User: The target is the coat protein from Leviviricetes.

Target sequence: MSIPNPLVITVNSVAKNLPRINMDNYGSEYYFADTTESWRVKIRHSQESPGKDGVALDRHNVELTHVVYATGSAAAITTQVYTVLRDNPQFSTAVQLGYLQAALDTLVDATFAGYLFGWQS

Starting minibinder: SDKEEIITEKELQELFQYYAEAGYKIKVKPKDGKVIIILYRDPNGSSGKDYIIYEVSRNADGTYTLRIIKENQ

The predicted pose of the binder on its target:
Amino acid sequence: MSIPNPLVITVNSVAKNLPRINMDNYGSEYYFADTTESWRVKIRHSQESPGKDGVALDRHNVELTHVVYATGSAAAITTQVYTVLRDNPQFSTAVQLGYLQAALDTLVDATFAGYLFGWQS
Amino acid sequence: SDKEEIITEKELQELFQYYAEAGYKIKVKPKDGKVIIILYRDPNGSSGKDYIIYEVSRNADGTYTLRIIKENQ
């Protein structure tokens, strides 16, 4: 099983199909551009050095970038969201998925997101 | 003759996939309501390169017109 090519992301109920344009042993890049905008997803993996406890965490970065091109007097608009998962390989995938789900479910809740956009903490 | 092609958005996506799988790098430059797509690779590690440069515009029906403005393959 592998990450699909093209990678499909859905933004406000609109599917965007991003072909893979680059890959190596530690990551990949998916990209599509038309005459008004571009979409890019970058995926990178690495392993951190062991800490004092002897544990080396795995890092999984997923970065989404959207660019709306400049037009006439309107400047270009770039929006970026990325997530870094620092994964302890000594715990099950189900445990690590549970932590990821808790964080992301909180962030996408409309009320909580509204507090963040209002600079509350 | 000039090489122009009218394609769908799906075919534009497939064009990106096709050239990426063939080892091309892709550079995109917006220009004056159009976009310039530059596709290039170094087939033998030499200074000689395969390339093709498209000018892309969107038609009223949602299709795209691709015009080759430069190539070396």
């Amino acid at each position: 099983m592998s990450i699909p090519n093209p990678l499909v992301i859905t933004v406000n109920s609109v599917a965007k199909n991003l072909p893979r344009i680059n890959m190596d042993n530690y990551g990949s890049e998916y990209y599509f551009a038309d005459t008004t905008e571009s979409w890019r997803v970058k995926i990178r993996h690495s392993q951190e050095s062991p800490g004092k406890d002897g544990v080396a965490l795995d890092r999984h970065n997923v970065e989404l970038t959207h660019v709306v091109y400049a037009t006439g007097s309107a400047a270009a608009i770039t929006t970026q969201v990325y997530t870094v998962l620092r994964d302890n390989p000594q715990f099950s995938t189900a445990v690590q998925l549970g932590y990821l789900q808790a964080a992301l479910d909180t962030l996408v809740d409309a009320t909580f997101a509204g507090y963040l956009f209002g600079w509350q903490s | 003759s000039d090489k122009e092609e009218i394609i769908t958005e799906k075919e534009l996506q497939e064009l990106f996939q096709y050239y990426a799988e063939a080892g091309y790098k892709i550079k995109v430059k917006p220009k004056d309501g159009k976009v310039i797509i530059i596709l290039y690779r170094d087939p033998n590690g030499s200074s000689g390169k395969d390339y093709i440069i498209y000018e892309v515009s969107r038609n009223a029906d949602g299709t795209y017109t691709l015009r080759i403005i430069k190539e070396n393959q």

Advisor: Every structure and every gain, loss or neutral effect described here is a computational estimate, not a measurement.

User: What happens with Ala20Thr and Pro30Ile together in the binder?

Advisor: The pair is predicted to be highly damaging. Ala20, in the first helix, rests against target Ile21, and Pro30, in the second strand, against target Tyr69. The mutant has no reliable bound arrangement. Branched side chains may crowd these spots, but neither mutation can be singled out.

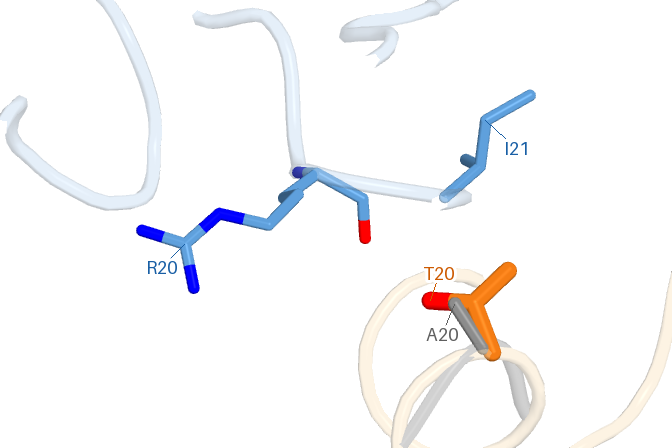
Ala20Thr overlaid on the starting pose near target Arg20 and Ile21, with the old side chain gray, the new one orange and target residues blue. Each close-up shows one of several predicted models, with close polar atoms joined by dashes; the description keeps to bonds found in a majority of the models.

User: And Ala20Gly alone?

Advisor: This is predicted to be advantageous and becomes the working design. Glycine only grazes target Ile21, but binder Ile26 gains target Tyr31, and binder Val28 and Val35 reach target Tyr69. Binder Gln13 loses its hydrogen bond to target Asn17, while Phe16 leaves target Pro19 and Val28 leaves target Tyr31. Removing the methyl may let the strands settle more favorably.

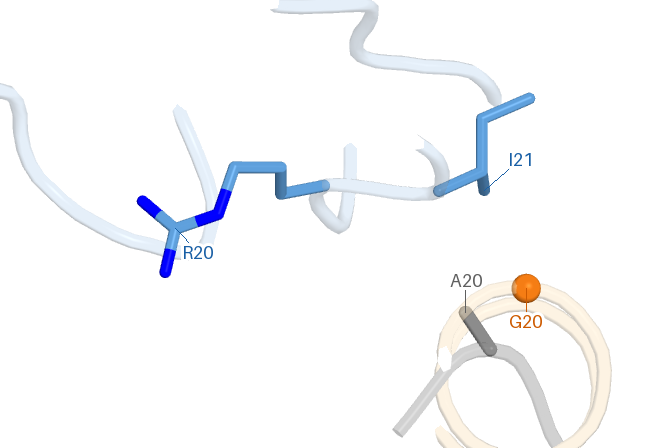
Ala20Gly beside target Arg20 and Ile21.

User: What about Val28Ile?

Advisor: It is predicted to be severely damaging. Val28, in the second strand, contacts target Tyr69, whereas the mutant cannot be placed with confidence. The contacts do not explain so large an effect.

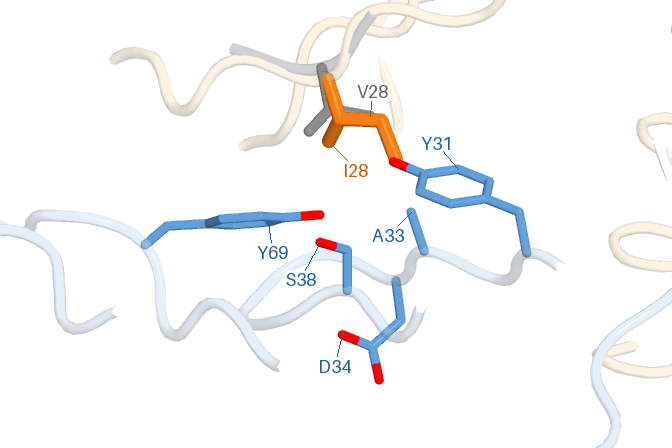
Val28Ile overlaid on the earlier pose near target Tyr31, Ala33 and Tyr69.

User: How does Ile26Val fare?

Advisor: That mutation is predicted to be very damaging, leaving the binding mode uncertain. Ile26, on the same strand, spans target Ile21 and Tyr31. Valine is one carbon shorter and may not reach both.

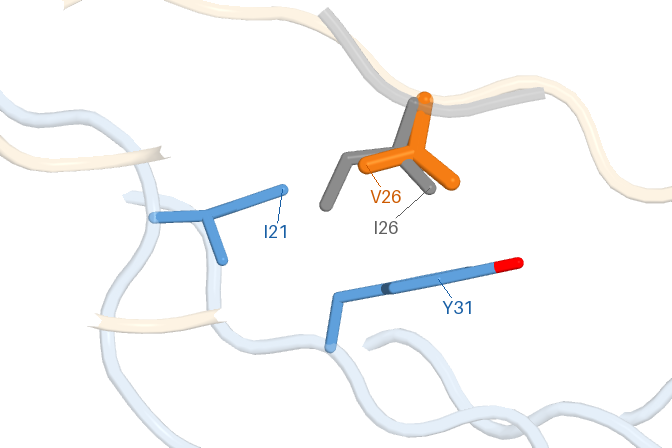
Ile26Val overlaid on the earlier pose near target Ile21 and Tyr31.

User: And Pro30Ala?

Advisor: It too is predicted to be highly damaging. Proline lies against the ring of target Tyr69, and alanine yields no dependable complex. Isoleucine here also belonged to a poorly faring mutant, so proline's shape or backbone rigidity may matter.

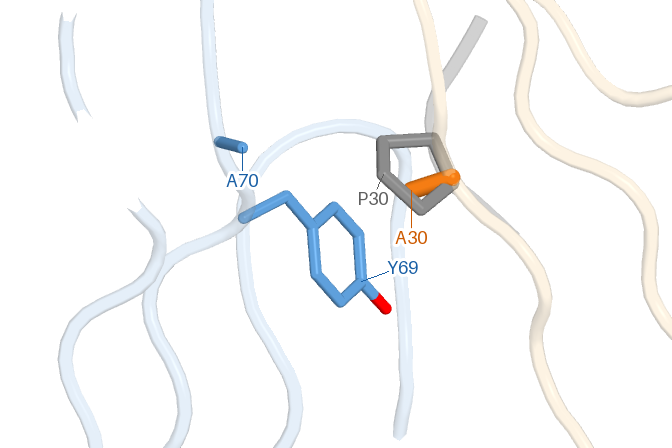
Pro30Ala near target Tyr69 and Ala70.

User: What does Arg58Lys do?

Advisor: Lysine is predicted to be advantageous and joins Gly20 in the working design. Arginine, in the fourth strand, only brushes target Thr35, while lysine forms a salt bridge with target Asp34. Both are positive, so lysine probably places its charge better.

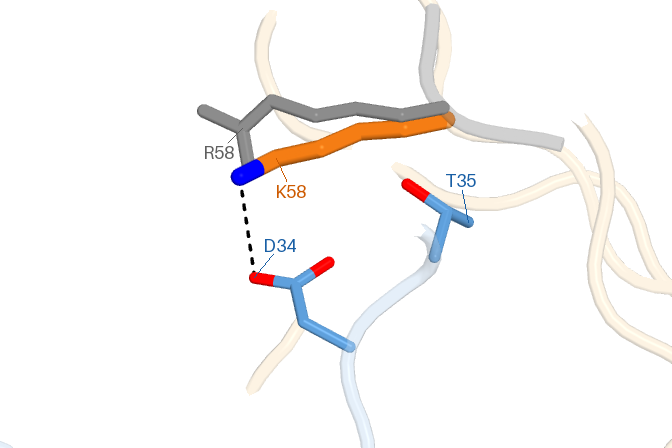
Arg58Lys beside target Asp34 and Thr35.

User: What about Lys58Leu?

Advisor: Leucine is predicted to be severely damaging, with no trustworthy placement on the target. It cannot form lysine's salt bridge and would probably put a hydrocarbon beside the charged target Asp34.

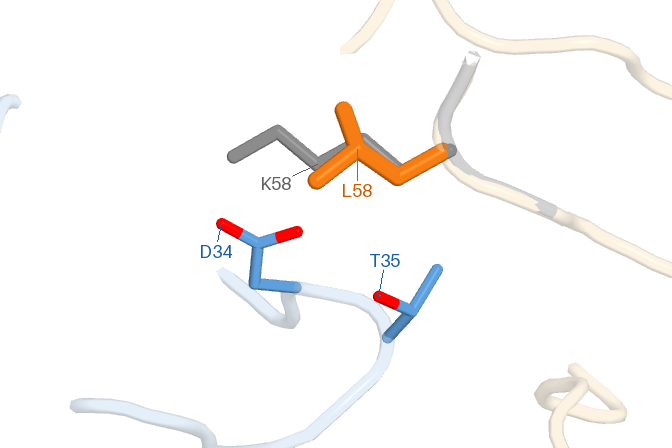
Lys58Leu overlaid on the earlier pose near target Asp34 and Thr35.

User: What does Val28Ile do with Lys58 present?

Advisor: Now it is predicted to be tolerated, with no real gain, so Val28 stays. Isoleucine keeps valine's contact with target Tyr69 and adds target Ala33. Perhaps the salt bridge steadies the complex enough to accommodate it. A mutation's effect can depend on the rest of the binder.

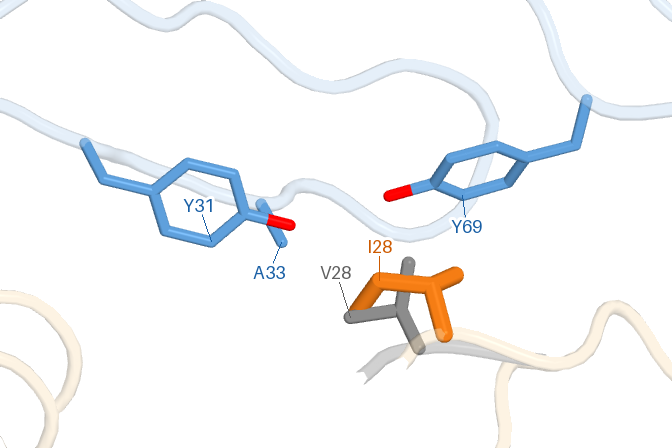
Val28Ile among target Tyr31, Ala33 and Tyr69.

User: And Lys58Gln?

Advisor: Glutamine is predicted to be highly damaging. It is polar but neutral, so it cannot replace the salt bridge to target Asp34, and the modelled complex becomes unreliable. Since arginine and lysine both fare much better than leucine or glutamine, positive charge seems important here.

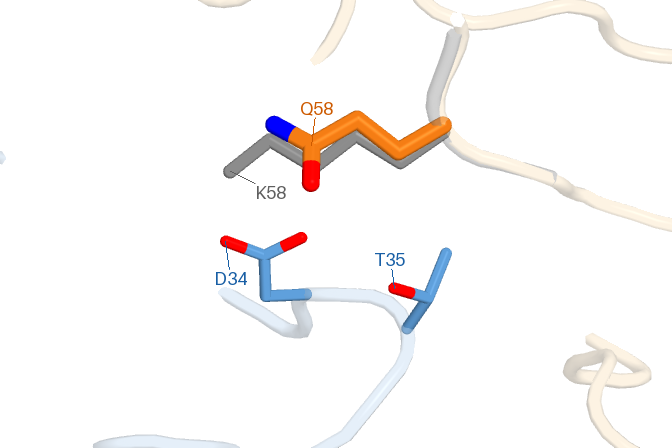
Lys58Gln overlaid on the earlier pose near target Asp34 and Thr35.

User: How about Val35Thr in the binder?

Advisor: This is predicted to be very damaging. Valine, in the third strand, nestles against target Thr35 and Tyr69. Threonine still touches target Thr35 and hydrogen-bonds to its backbone, but loses Tyr69. The binder shifts and its Lys58 salt bridge breaks, which the new bond apparently cannot offset.

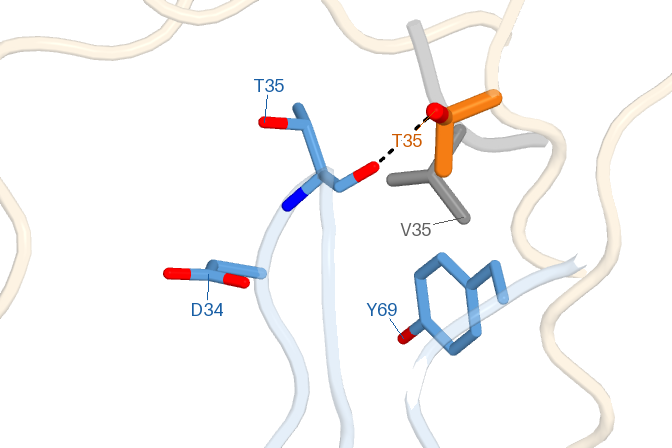
Binder Val35Thr near target Asp34, Thr35 and Tyr69.

User: What about Glu9Ala with Glu21Gln?

Advisor: Together they are predicted to be severely damaging, and no credible binding mode emerges. Both sit in the first helix, where Glu9 leans on target Phe32 and Glu21 scarcely meets target Ile21. Shortening residue 9 could cost that packing, but the two effects cannot be separated.

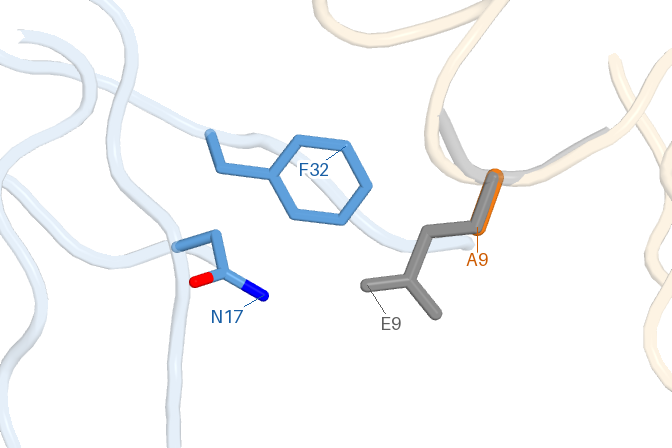
Glu9Ala overlaid on the earlier pose near target Asn17 and Phe32.

User: And Glu9Gln alone?

Advisor: Glutamine is predicted to be tolerated, making little difference, so Glu9 stays. It preserves the contact with target Phe32, and binder Lys58 additionally touches target Thr35. The negative charge at position 9 therefore seems dispensable.

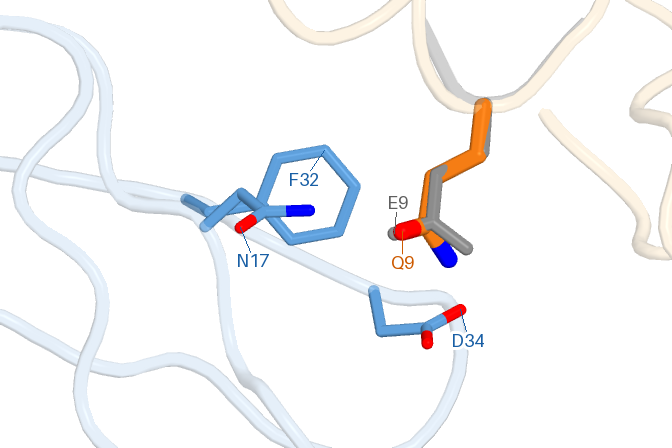
Glu9Gln near target Asn17, Phe32 and Asp34.

User: What happens with Gly20Leu?

Advisor: It is predicted to be highly damaging. Glycine hardly meets target Ile21, and leucine leaves the binder without a convincing fit. With glycine beating alanine, and threonine appearing in another poor mutant, this part of the helix probably has little room.

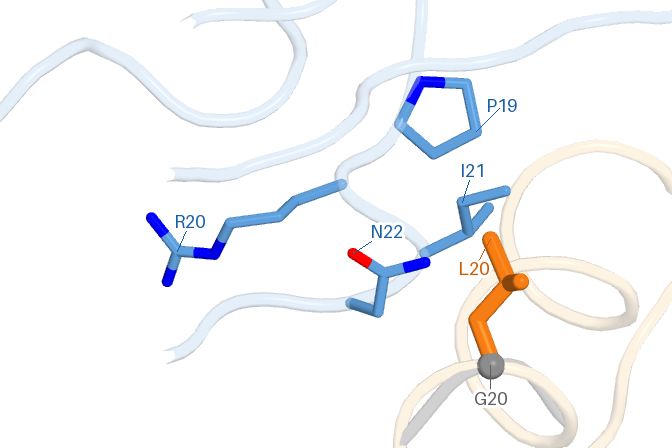
Gly20Leu overlaid on the earlier pose near target Pro19, Arg20 and Ile21.

User: How does Gln13Leu fare?

Advisor: This helix mutation is predicted to be damaging. Leucine retains glutamine's contacts with target Pro19 and Phe32 and adds target Asn17, but binder Glu9 loses Phe32. The branched side chain may disturb its neighbor's packing.

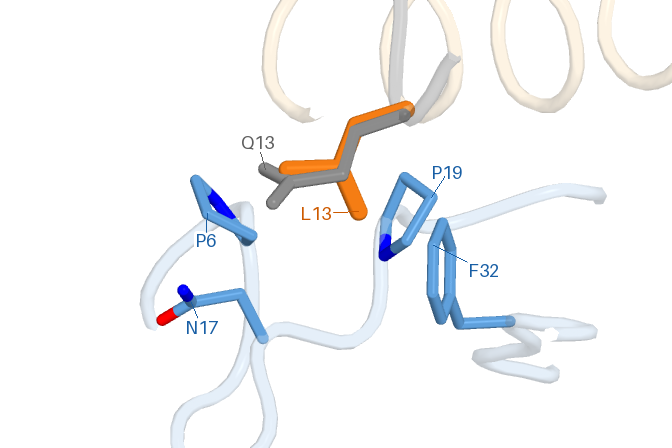
Gln13Leu among target Pro6, Asn17, Pro19 and Phe32.

User: And Val56Ala?

Advisor: Alanine is predicted to be damaging. Either residue, in the fourth strand, just skims target Thr35, so the effect looks indirect. Binder Leu12 and Phe16 lose target Phe32, the Lys58 salt bridge disappears, and binder Glu9 approaches the like-charged target Asp34. Binder Gln13 gains a hydrogen bond to target Ala33's backbone and Gln17 reaches target Pro19, apparently without compensating.

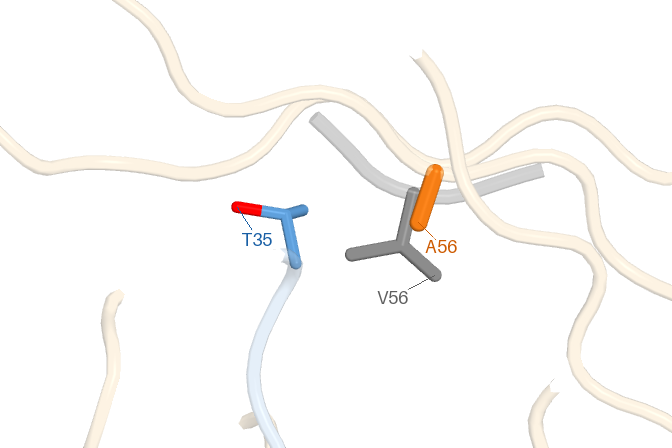
Val56Ala near target Thr35.

User: What about Phe16Tyr with Gln17Asn?

Advisor: This pair in the first helix is predicted to be advantageous, and both enter the working design. Tyr16 keeps phenylalanine's contacts with target Phe32 and Ala33, trades Tyr31 for Pro19, and hydrogen-bonds to Ala33's backbone. Binder Gln17 only grazed target Asn5, Pro19 and Arg20, whereas its asparagine replacement hydrogen-bonds to Arg20's backbone. These bonds may help fix the helix in place, though neither mutation can be credited alone.

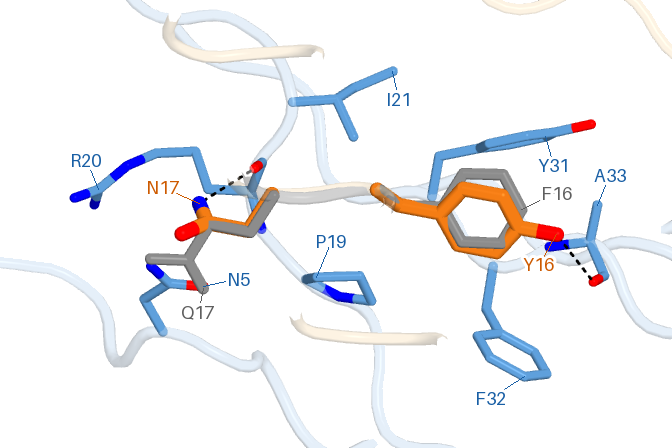
Phe16Tyr and Gln17Asn near target Pro19, Arg20, Tyr31, Phe32 and Ala33.

User: Which design is best overall, and what does this target want?

Advisor: The best carries Phe16Tyr, Gln17Asn, Ala20Gly and Arg58Lys. It is predicted to be far better than the start, with a confidently modelled interface.

Final sequence: SDKEEIITEKELQELYNYYGEAGYKIKVKPKDGKVIIILYRDPNGSSGKDYIIYEVSKNADGTYTLRIIKENQ

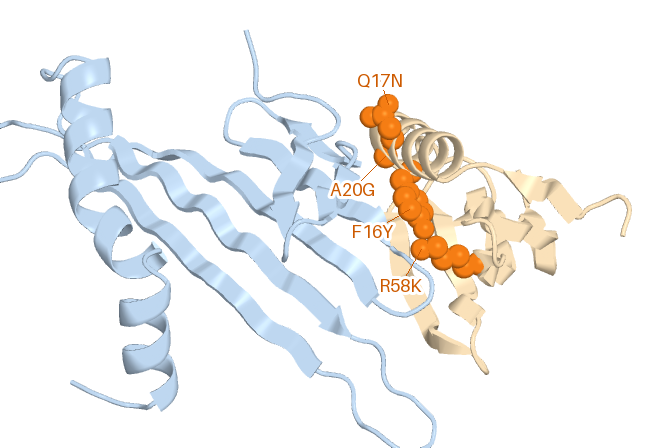
The final complex, with the target pale blue, the binder pale orange and the changed side chains as orange spheres.

Along the binder's helix, the predictions favor Glu9 or Gln9, Leu12 and Gln13 gathered around target Phe32. They favor Tyr16 and Asn17 as a pair, bonding to the backbone of target Ala33 and Arg20, and glycine at position 20 opposite target Ile21.

On the strands, they favor nonpolar packing, with Ile26 against target Ile21 and Tyr31, and Val28, Pro30 and Val35 around target Tyr69. Target Asp34 is best met by the positive charge of binder Lys58. Binder Tyr64 also hydrogen-bonds to it and touches target Thr35, though that position is never varied.

The predictions argue against bulk at binder position 20, a neutral residue at 58, threonine at 35, leucine at 13, and trimming Ile26, Pro30 or Val56. An added contact tends not to pay when it costs the packing on target Phe32 or Tyr69, or the salt bridge to target Asp34.